The target is a UPF0033 domain-containing protein from Bacillota, and the sequence used may be one domain of it. The site is a mostly helical surface of hydrophobic and charged residues, together with the neighbouring N-terminal strand.

Target sequence: MKEVDARGLSCPEPLMLTAEALKKFKEPVKVLVTEPHQKMNVEKYARDHGRKAASSETEDGFAVMIE

Starting binder, a nanobody (VHH): DVQLVESGGGLVQAGGSLRLSCAASGFTFSEHVMYWGRQAPGKGREWVSGITHDSSLTAYASSVKGRFTISRDNAKNTLYLQMNNLKPEDTALYYCARIEIDANSYFSYWGQGTQVTVSS

Computed backbone of the complex, before any changes:
């Protein structure tokens, strides 16, 4: 599983990193973000592009699992 | 080799407009997120705007939102930045960039940049 750590990143935004990762990797991807809105945006992006997505709360933010 | 060549910069009066272009080669442009950054004299690099590979999502720094529009033409391997209502604080070297993501690291490729100078 590929992991994209976007916690605390300001440039590029976590969503832009997710888009690049999903284009580059077709295997499952785990995206780590800090804020609820970042989690929601990542989930929506993945679903809009034909991938399944689910999230869980972590100690310092959220993990979005994309399949 | 990855190459990014920016153009369209110049001297413009406040309130004016410029359109920047970035010609990309050496990679499959249509598969990558692209962005514009800028660097003013004596300051660090500032992220300006980004766009997904299919243009489905665009994002802007708050300082340029509503004035700048990012776009791309994947058939021409070209990234654009339309800059309207320019202000002196927009004066900077503007560069286009591509993120490279692998196993747990990131870095960006940057072009040489094109100078934008906004006079009052």
């Amino acid at each position: 599983m590929k992991e994209v750590d976007a916690r605390g990143l300001s440039c590029p935004e976590p969503l832009m990193l997710t888009a690049e990762a999903l284009k580059k990797f077709k295997e499952p991807v785990k995206v780590l973000v800090t804020e609820p809105h970042q989690k929601m945006n990542v989930e929506k992006y993945a679903r809009d592009h034909g991938r399944k997505a689910a999230s869980s709360e972590t100690e310092d933010g959220f993990a979005v699992m994309i399949e | 080799d990855v190459q990014l060549v920016e153009s369209g910069g110049g001297l413009v009066q406040a309130g004016g407009s410029l359109r920047l272009s970035c010609a990309a080669s050496g990679f499959t442009f249509s598969e990558h997120v692209m962005y514009w950054g800028r660097q003013a004299p004596g300051k660090g690099r500032e992220w300006v705007s980004g766009i997904t590979h299919d243009s489905s999502l665009t994002a802007y720094a708050s300082s340029v939102k509503g004035r700048f529009t990012i776009s791309r033409d994947n058939a021409k391997n070209t990234l654009y930045l339309q800059m309207n209502n320019l202000k002196p604080e927009d004066t900077a070297l503007y560069y286009c960039a591509r993120i490279e993501i692998d196993a747990n690291s990131y870095f960006s490729y940057w072009g040489q940049g094109t100078q934008v100078t906004v006079s009052s």

The structures and binding effects described here may be plausible, but all are computed rather than measured. Numbering runs sequentially along each chain, without an antibody scheme. Every substitution is in the binder, and each round is compared with the working design, the best so far.

Round 1 tries p.Ser30Ala + p.Ile51Phe in CDR1 and CDR2. The starting design cannot be placed reliably on the target, so the old contacts are unknown. The variant ranks about level and is not kept. Its placement is equally uncertain.

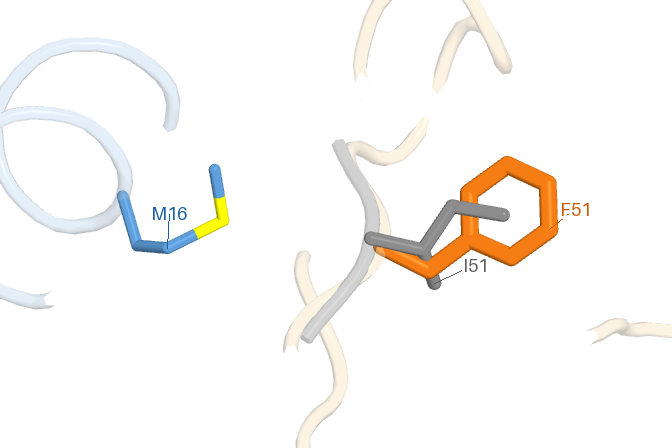
Close-up of p.Ile51Phe with target Met16, showing the old side chain in gray, the new in orange and the target in blue. Each close-up shows one of several predicted models, with close polar atoms joined by dashes; a bond that most other predictions lack is treated as absent in the text.

Round 2 makes p.Val33Leu + p.Gly50Asp + p.Tyr106Asn, one per CDR, again with no known contacts. It ranks lower, and there is no dependable pose to explain why.

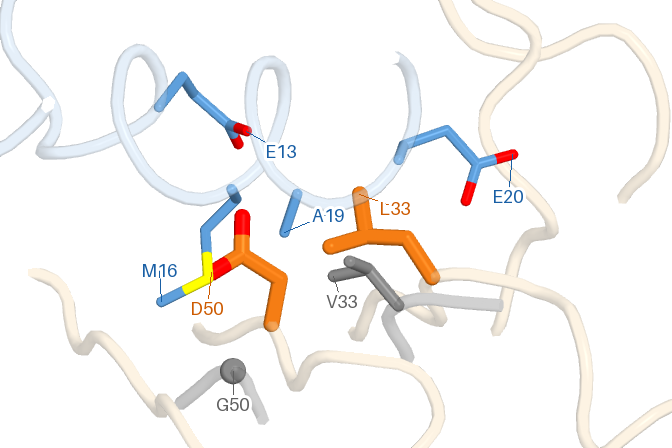
p.Val33Leu + p.Gly50Asp with target Glu13, Met16, Ala19 and Glu20.

Round 3 puts p.Ala103Asp into CDR3 of the still unplaced binder. This ranks higher and becomes the working design. A pose emerges, yet Asp103 makes no consistent contact with the target, so contacts do not explain the gain.

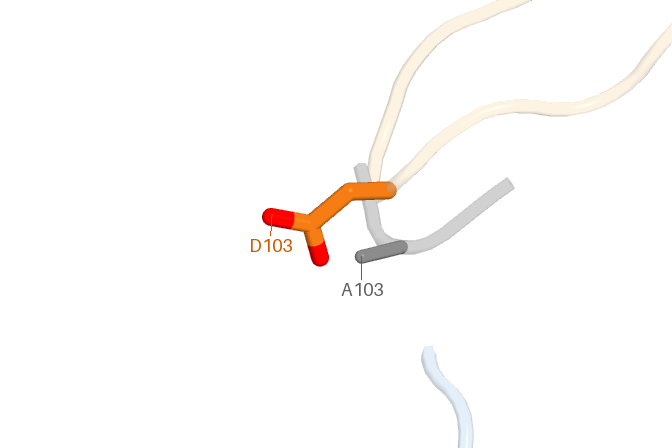
p.Ala103Asp, with no target residue near enough to draw.

Round 4 tests p.Glu31Arg + p.Leu57Lys. Glu31 rests against target Lys23, and Leu57 against target Leu15, Met16 and Tyr45. The pair ranks far lower and loses the defined pose. Positive charge may be unwelcome beside the lysine, on the hydrophobic patch, or both.

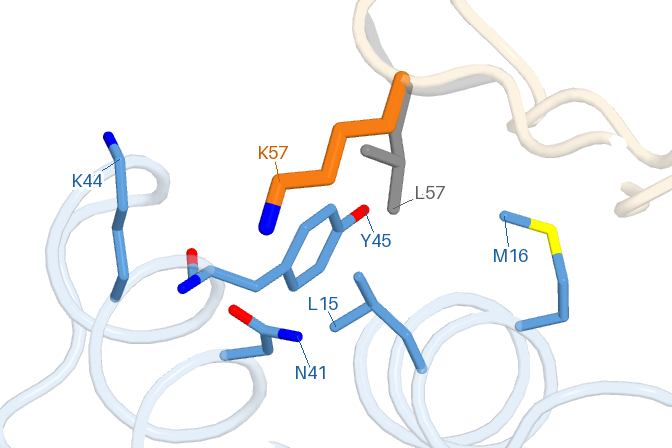
p.Leu57Lys laid onto the earlier pose, with target Leu15, Met16 and Tyr45.

In round 5, p.His53Asp replaces a CDR2 histidine lying against target Lys23. The result ranks lower, with no reliable placement. Although aspartate could pair with lysine, the ring's packing may matter more here.

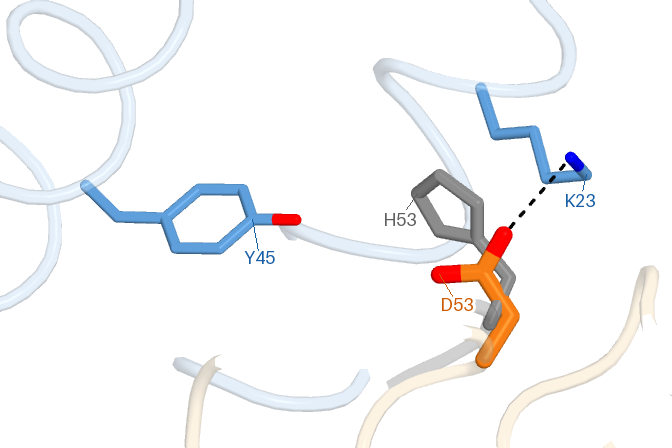
p.His53Asp with target Lys23 and Tyr45.

Round 6 is p.Ile101Glu in CDR3. Ile101 touches target Leu17, Glu20 and Ala21, and its backbone hydrogen-bonds to target Lys24. Glutamate ranks lower and leaves the pose uncertain, probably because it trades nonpolar packing for a negative charge beside target Glu20.

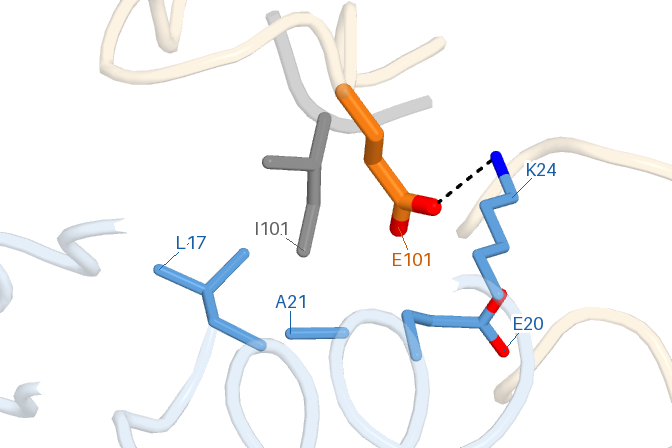
p.Ile101Glu with target Leu17, Glu20, Ala21 and Lys24.

Round 7 combines p.Leu57Met + p.Ile101Val + p.Asn104Arg. Leu57 and Ile101 sit on the helical surface as described, while Asn104 only grazes target Glu3. The combination ranks higher and is carried forward. Arg104 packs against target Glu3, forming a salt bridge and a backbone-to-backbone hydrogen bond with it. Asp103 now touches target Lys2 and hydrogen-bonds to the target's Glu3 backbone. Met57 retains only target Tyr45, and Val101 gives up target Leu17, so the new grip on the strand plausibly outweighs some lost packing.

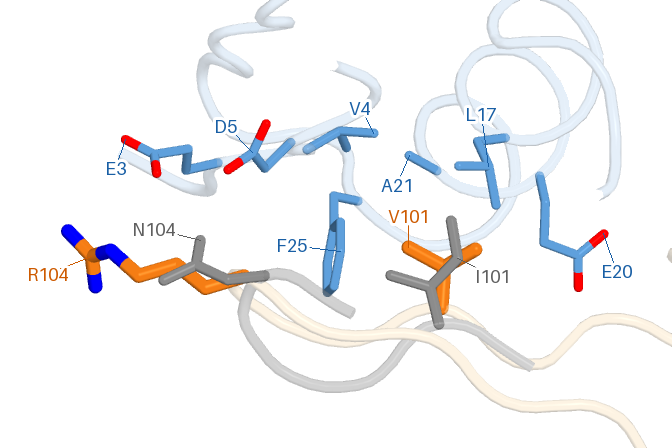
p.Ile101Val + p.Asn104Arg with target Glu3, Leu17, Glu20 and Ala21.

Round 8 alters CDR1 with p.Glu31Asn + p.His32Tyr. Glu31 leans on target Lys23, and His32 packs against and hydrogen-bonds to target Glu20. The design ranks lower. Both new residues merely brush the target, and the lost contacts are a likely cause.

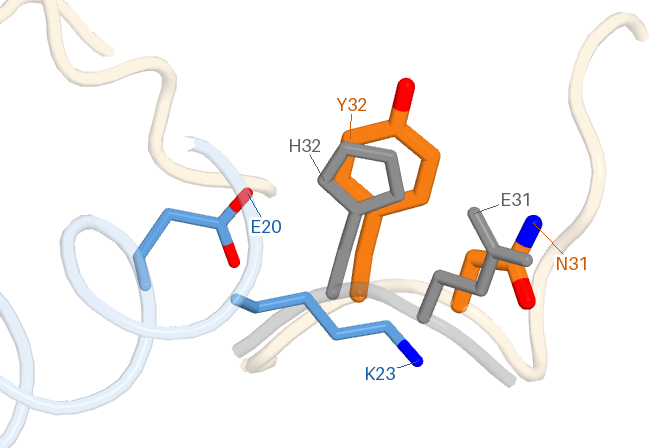
p.Glu31Asn + p.His32Tyr with target Glu20 and Lys23.

Round 9 brings p.Gly50Leu + p.Ile99Met. Gly50 hardly reaches target Met16, while Ile99 in CDR3 sits on target Pro12 and Leu17. This variant ranks far lower and cannot be placed with confidence. Added bulk at 50 or a changed shape at 99 may spoil a close fit.

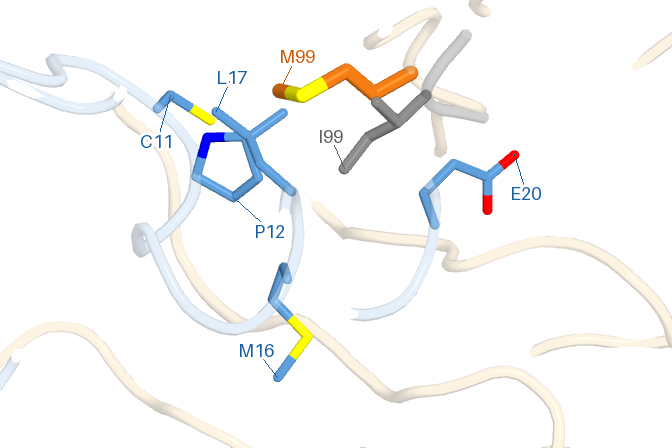
p.Ile99Met laid onto the earlier pose, with target Pro12, Met16 and Leu17.

Round 10, p.Ile99Phe + p.Asp103His, changes the same isoleucine and the aspartate that meets target Lys2 and Glu3. It ranks far lower, with the pose unresolved. Phenylalanine may crowd the helix, and histidine may fail to reproduce the hydrogen bond to the strand.

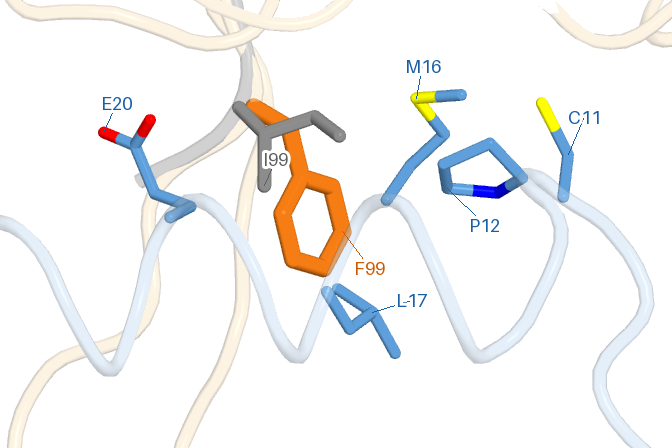
p.Ile99Phe laid onto the earlier pose, with target Pro12, Met16 and Leu17.

Round 11 applies p.His32Asn + p.Val33His + p.Ile51Val. His32 and the Val33 backbone hydrogen-bond to target Glu20. Val33 also nestles among target Met16, Ala19 and Glu20, while Ile51 skims that methionine. Together the substitutions rank far lower and give no clear pose. Histidine may be too large at 33, though its effect is not isolated.

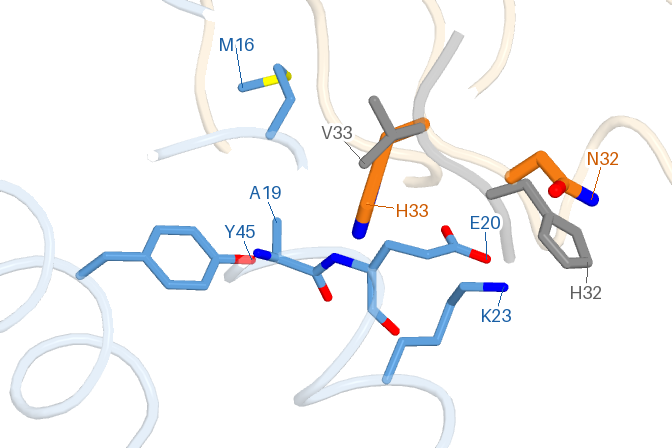
p.His32Asn + p.Val33His with target Met16, Ala19 and Glu20.

Round 12 makes p.Glu31Asp + p.Val33Tyr, replacing the glutamate on target Lys23 and that same nestled valine. The variant ranks far lower and has no dependable placement. Crowding at 33 is again plausible, as is the shorter reach of Asp31.

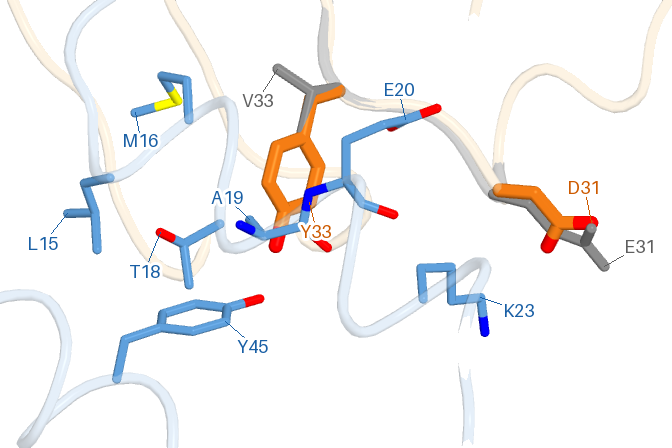
p.Glu31Asp + p.Val33Tyr laid onto the earlier pose, with target Met16, Ala19, Glu20 and Lys23.

Round 13 tests p.Val101Ala + p.Asp103Asn. Val101 covers target Glu20 and Ala21, and Asp103 holds the target's strand. The pair ranks far lower, and its contacts cannot be assigned. Reduced packing at 101, or loss of the negative charge near target Lys2, could be responsible.

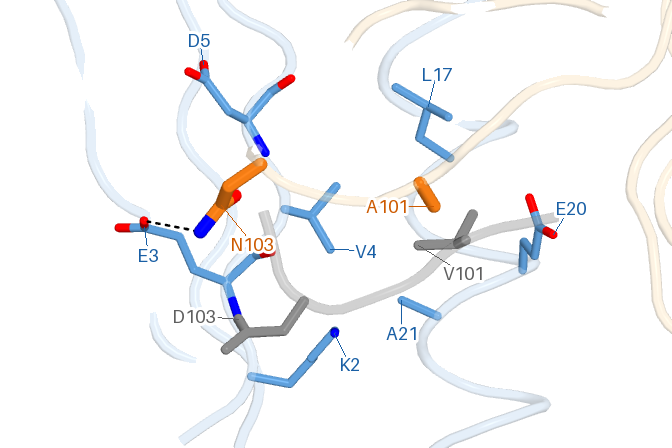
p.Val101Ala + p.Asp103Asn with target Lys2, Glu3, Glu20 and Ala21.

Round 14 tries p.Glu100Tyr + p.Asp102Asn in CDR3. Glu100 forms a salt bridge with target Lys24, while Asp102 lightly touches target Glu3, Lys24 and Phe25. The result ranks far lower, without a settled pose. Removing both acids probably deprives that lysine of its charge partners.

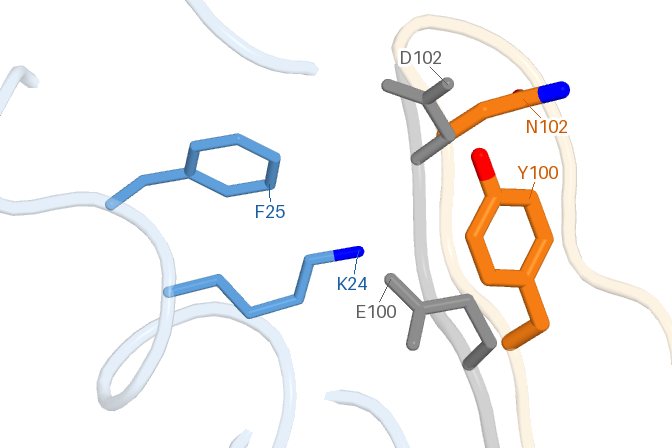
p.Glu100Tyr + p.Asp102Asn with target Lys24 and Phe25.

Round 15 makes p.Met57Trp + p.Tyr106Lys. Met57 touches target Tyr45, and Tyr106 touches target Leu17. Ranking higher, this becomes the working design. Trp57 spreads over target Leu15, Lys44 and Tyr45, while Lys106 keeps the leucine contact and adds a salt bridge to target Glu13. The binder's Tyr35 also settles against target Pro12, Glu13 and Met16. Broader packing and complementary charge may both contribute.

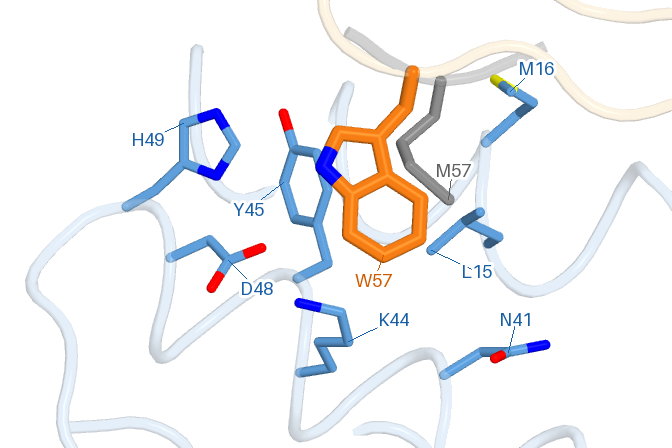
p.Met57Trp with target Leu15, Lys44 and Tyr45.

Round 16 combines p.Ile51Arg + p.His53Val + p.Arg104Ile. Ile51 scarcely meets target Met16, His53 lies on target Lys23, and Arg104 packs against target Glu3 with their backbones hydrogen-bonded. The set ranks far lower and yields no trustworthy pose. Possible causes include losing the ring at 53, losing positive charge near the strand, or disturbing the binder's fold at 51.

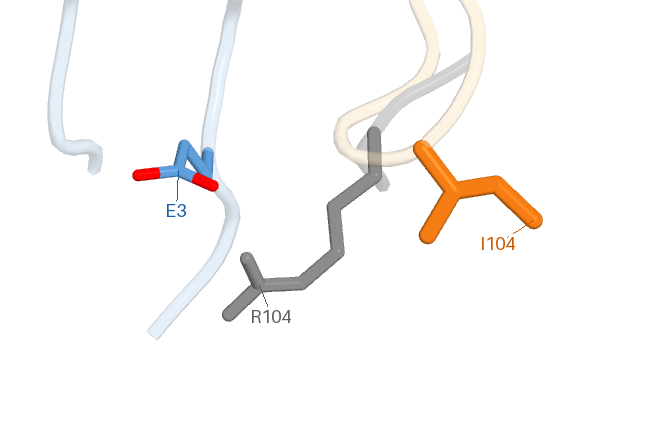
p.Arg104Ile with target Glu3.

Round 17 tests p.Val33Asn + p.Ser108Tyr. Val33 sits among target Met16, Ala19 and Glu20, while Ser108 in CDR3 has no lasting contact. The pair ranks higher and is kept. Asn33 and Tyr35 both pack against and hydrogen-bond to target Glu20. Tyr108 hydrogen-bonds to target Glu13, and the Glu31 backbone to target Lys23. His32 lets go of target Glu20, and Tyr35 of target Pro12. The rearranged hydrogen bonds seem to outweigh these losses, though neither substitution can be credited alone.

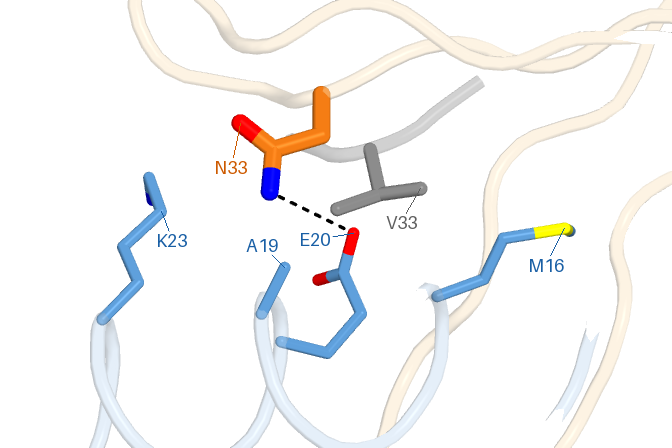
p.Val33Asn with target Met16, Ala19, Glu20 and Lys23.

The round 17 design is the best overall. It ranks far higher than the start, has a confidently predicted interface, and carries p.Val33Asn + p.Leu57Trp + p.Ile101Val + p.Ala103Asp + p.Asn104Arg + p.Tyr106Lys + p.Ser108Tyr.

Final sequence: DVQLVESGGGLVQAGGSLRLSCAASGFTFSEHNMYWGRQAPGKGREWVSGITHDSSWTAYASSVKGRFTISRDNAKNTLYLQMNNLKPEDTALYYCARIEVDDRSKFYYWGQGTQVTVSS

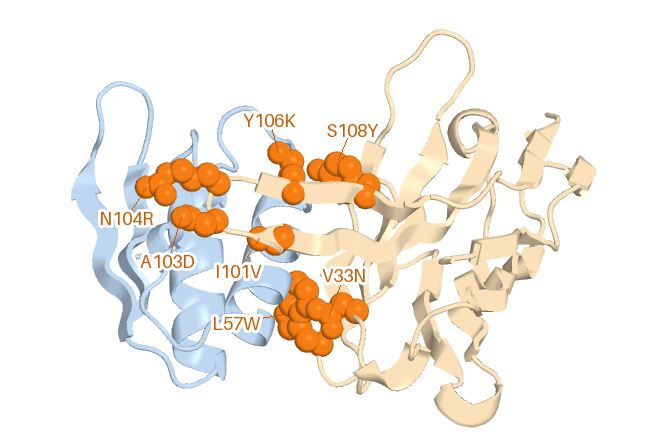
The whole final complex, with the target pale blue, the binder pale orange and side chains that differ from the start as orange spheres.

The predictions favor a binder whose CDR3 spans the target's first helix and its N-terminal strand. On the helix, medium-sized branched side chains, Ile99 and Val101, cover target Leu17, Glu20 and Ala21, while acids at 100 and 102 pair with target Lys24. On the strand, Asp103 and Arg104 meet target Lys2 and Glu3 with opposite charges and hydrogen bonds to the backbone. Of the retained substitutions, only p.Ala103Asp is tested alone.

Elsewhere they favor aromatic packing: Trp57 on target Leu15 and Tyr45, framework Trp47 on target Pro12, Glu13 and Met16, and His53 on target Lys23. The helix's glutamates suit hydrogen-bond donors, with Asn33 and Tyr35 serving target Glu20, and Trp47 and Tyr108 serving target Glu13. Lys106 rests on target Leu17, though its salt bridge is absent from the final model.

The clearest things to avoid are aspartate at 53 and glutamate at 101, each of which ranks lower on its own. Less certainly, since the substitutions come in groups, the predictions disfavor side chains larger than valine or asparagine at 33, lysine at 57, replacing Glu31, Gly50 or Ile99, and removing the charges at 100 and 102 to 104.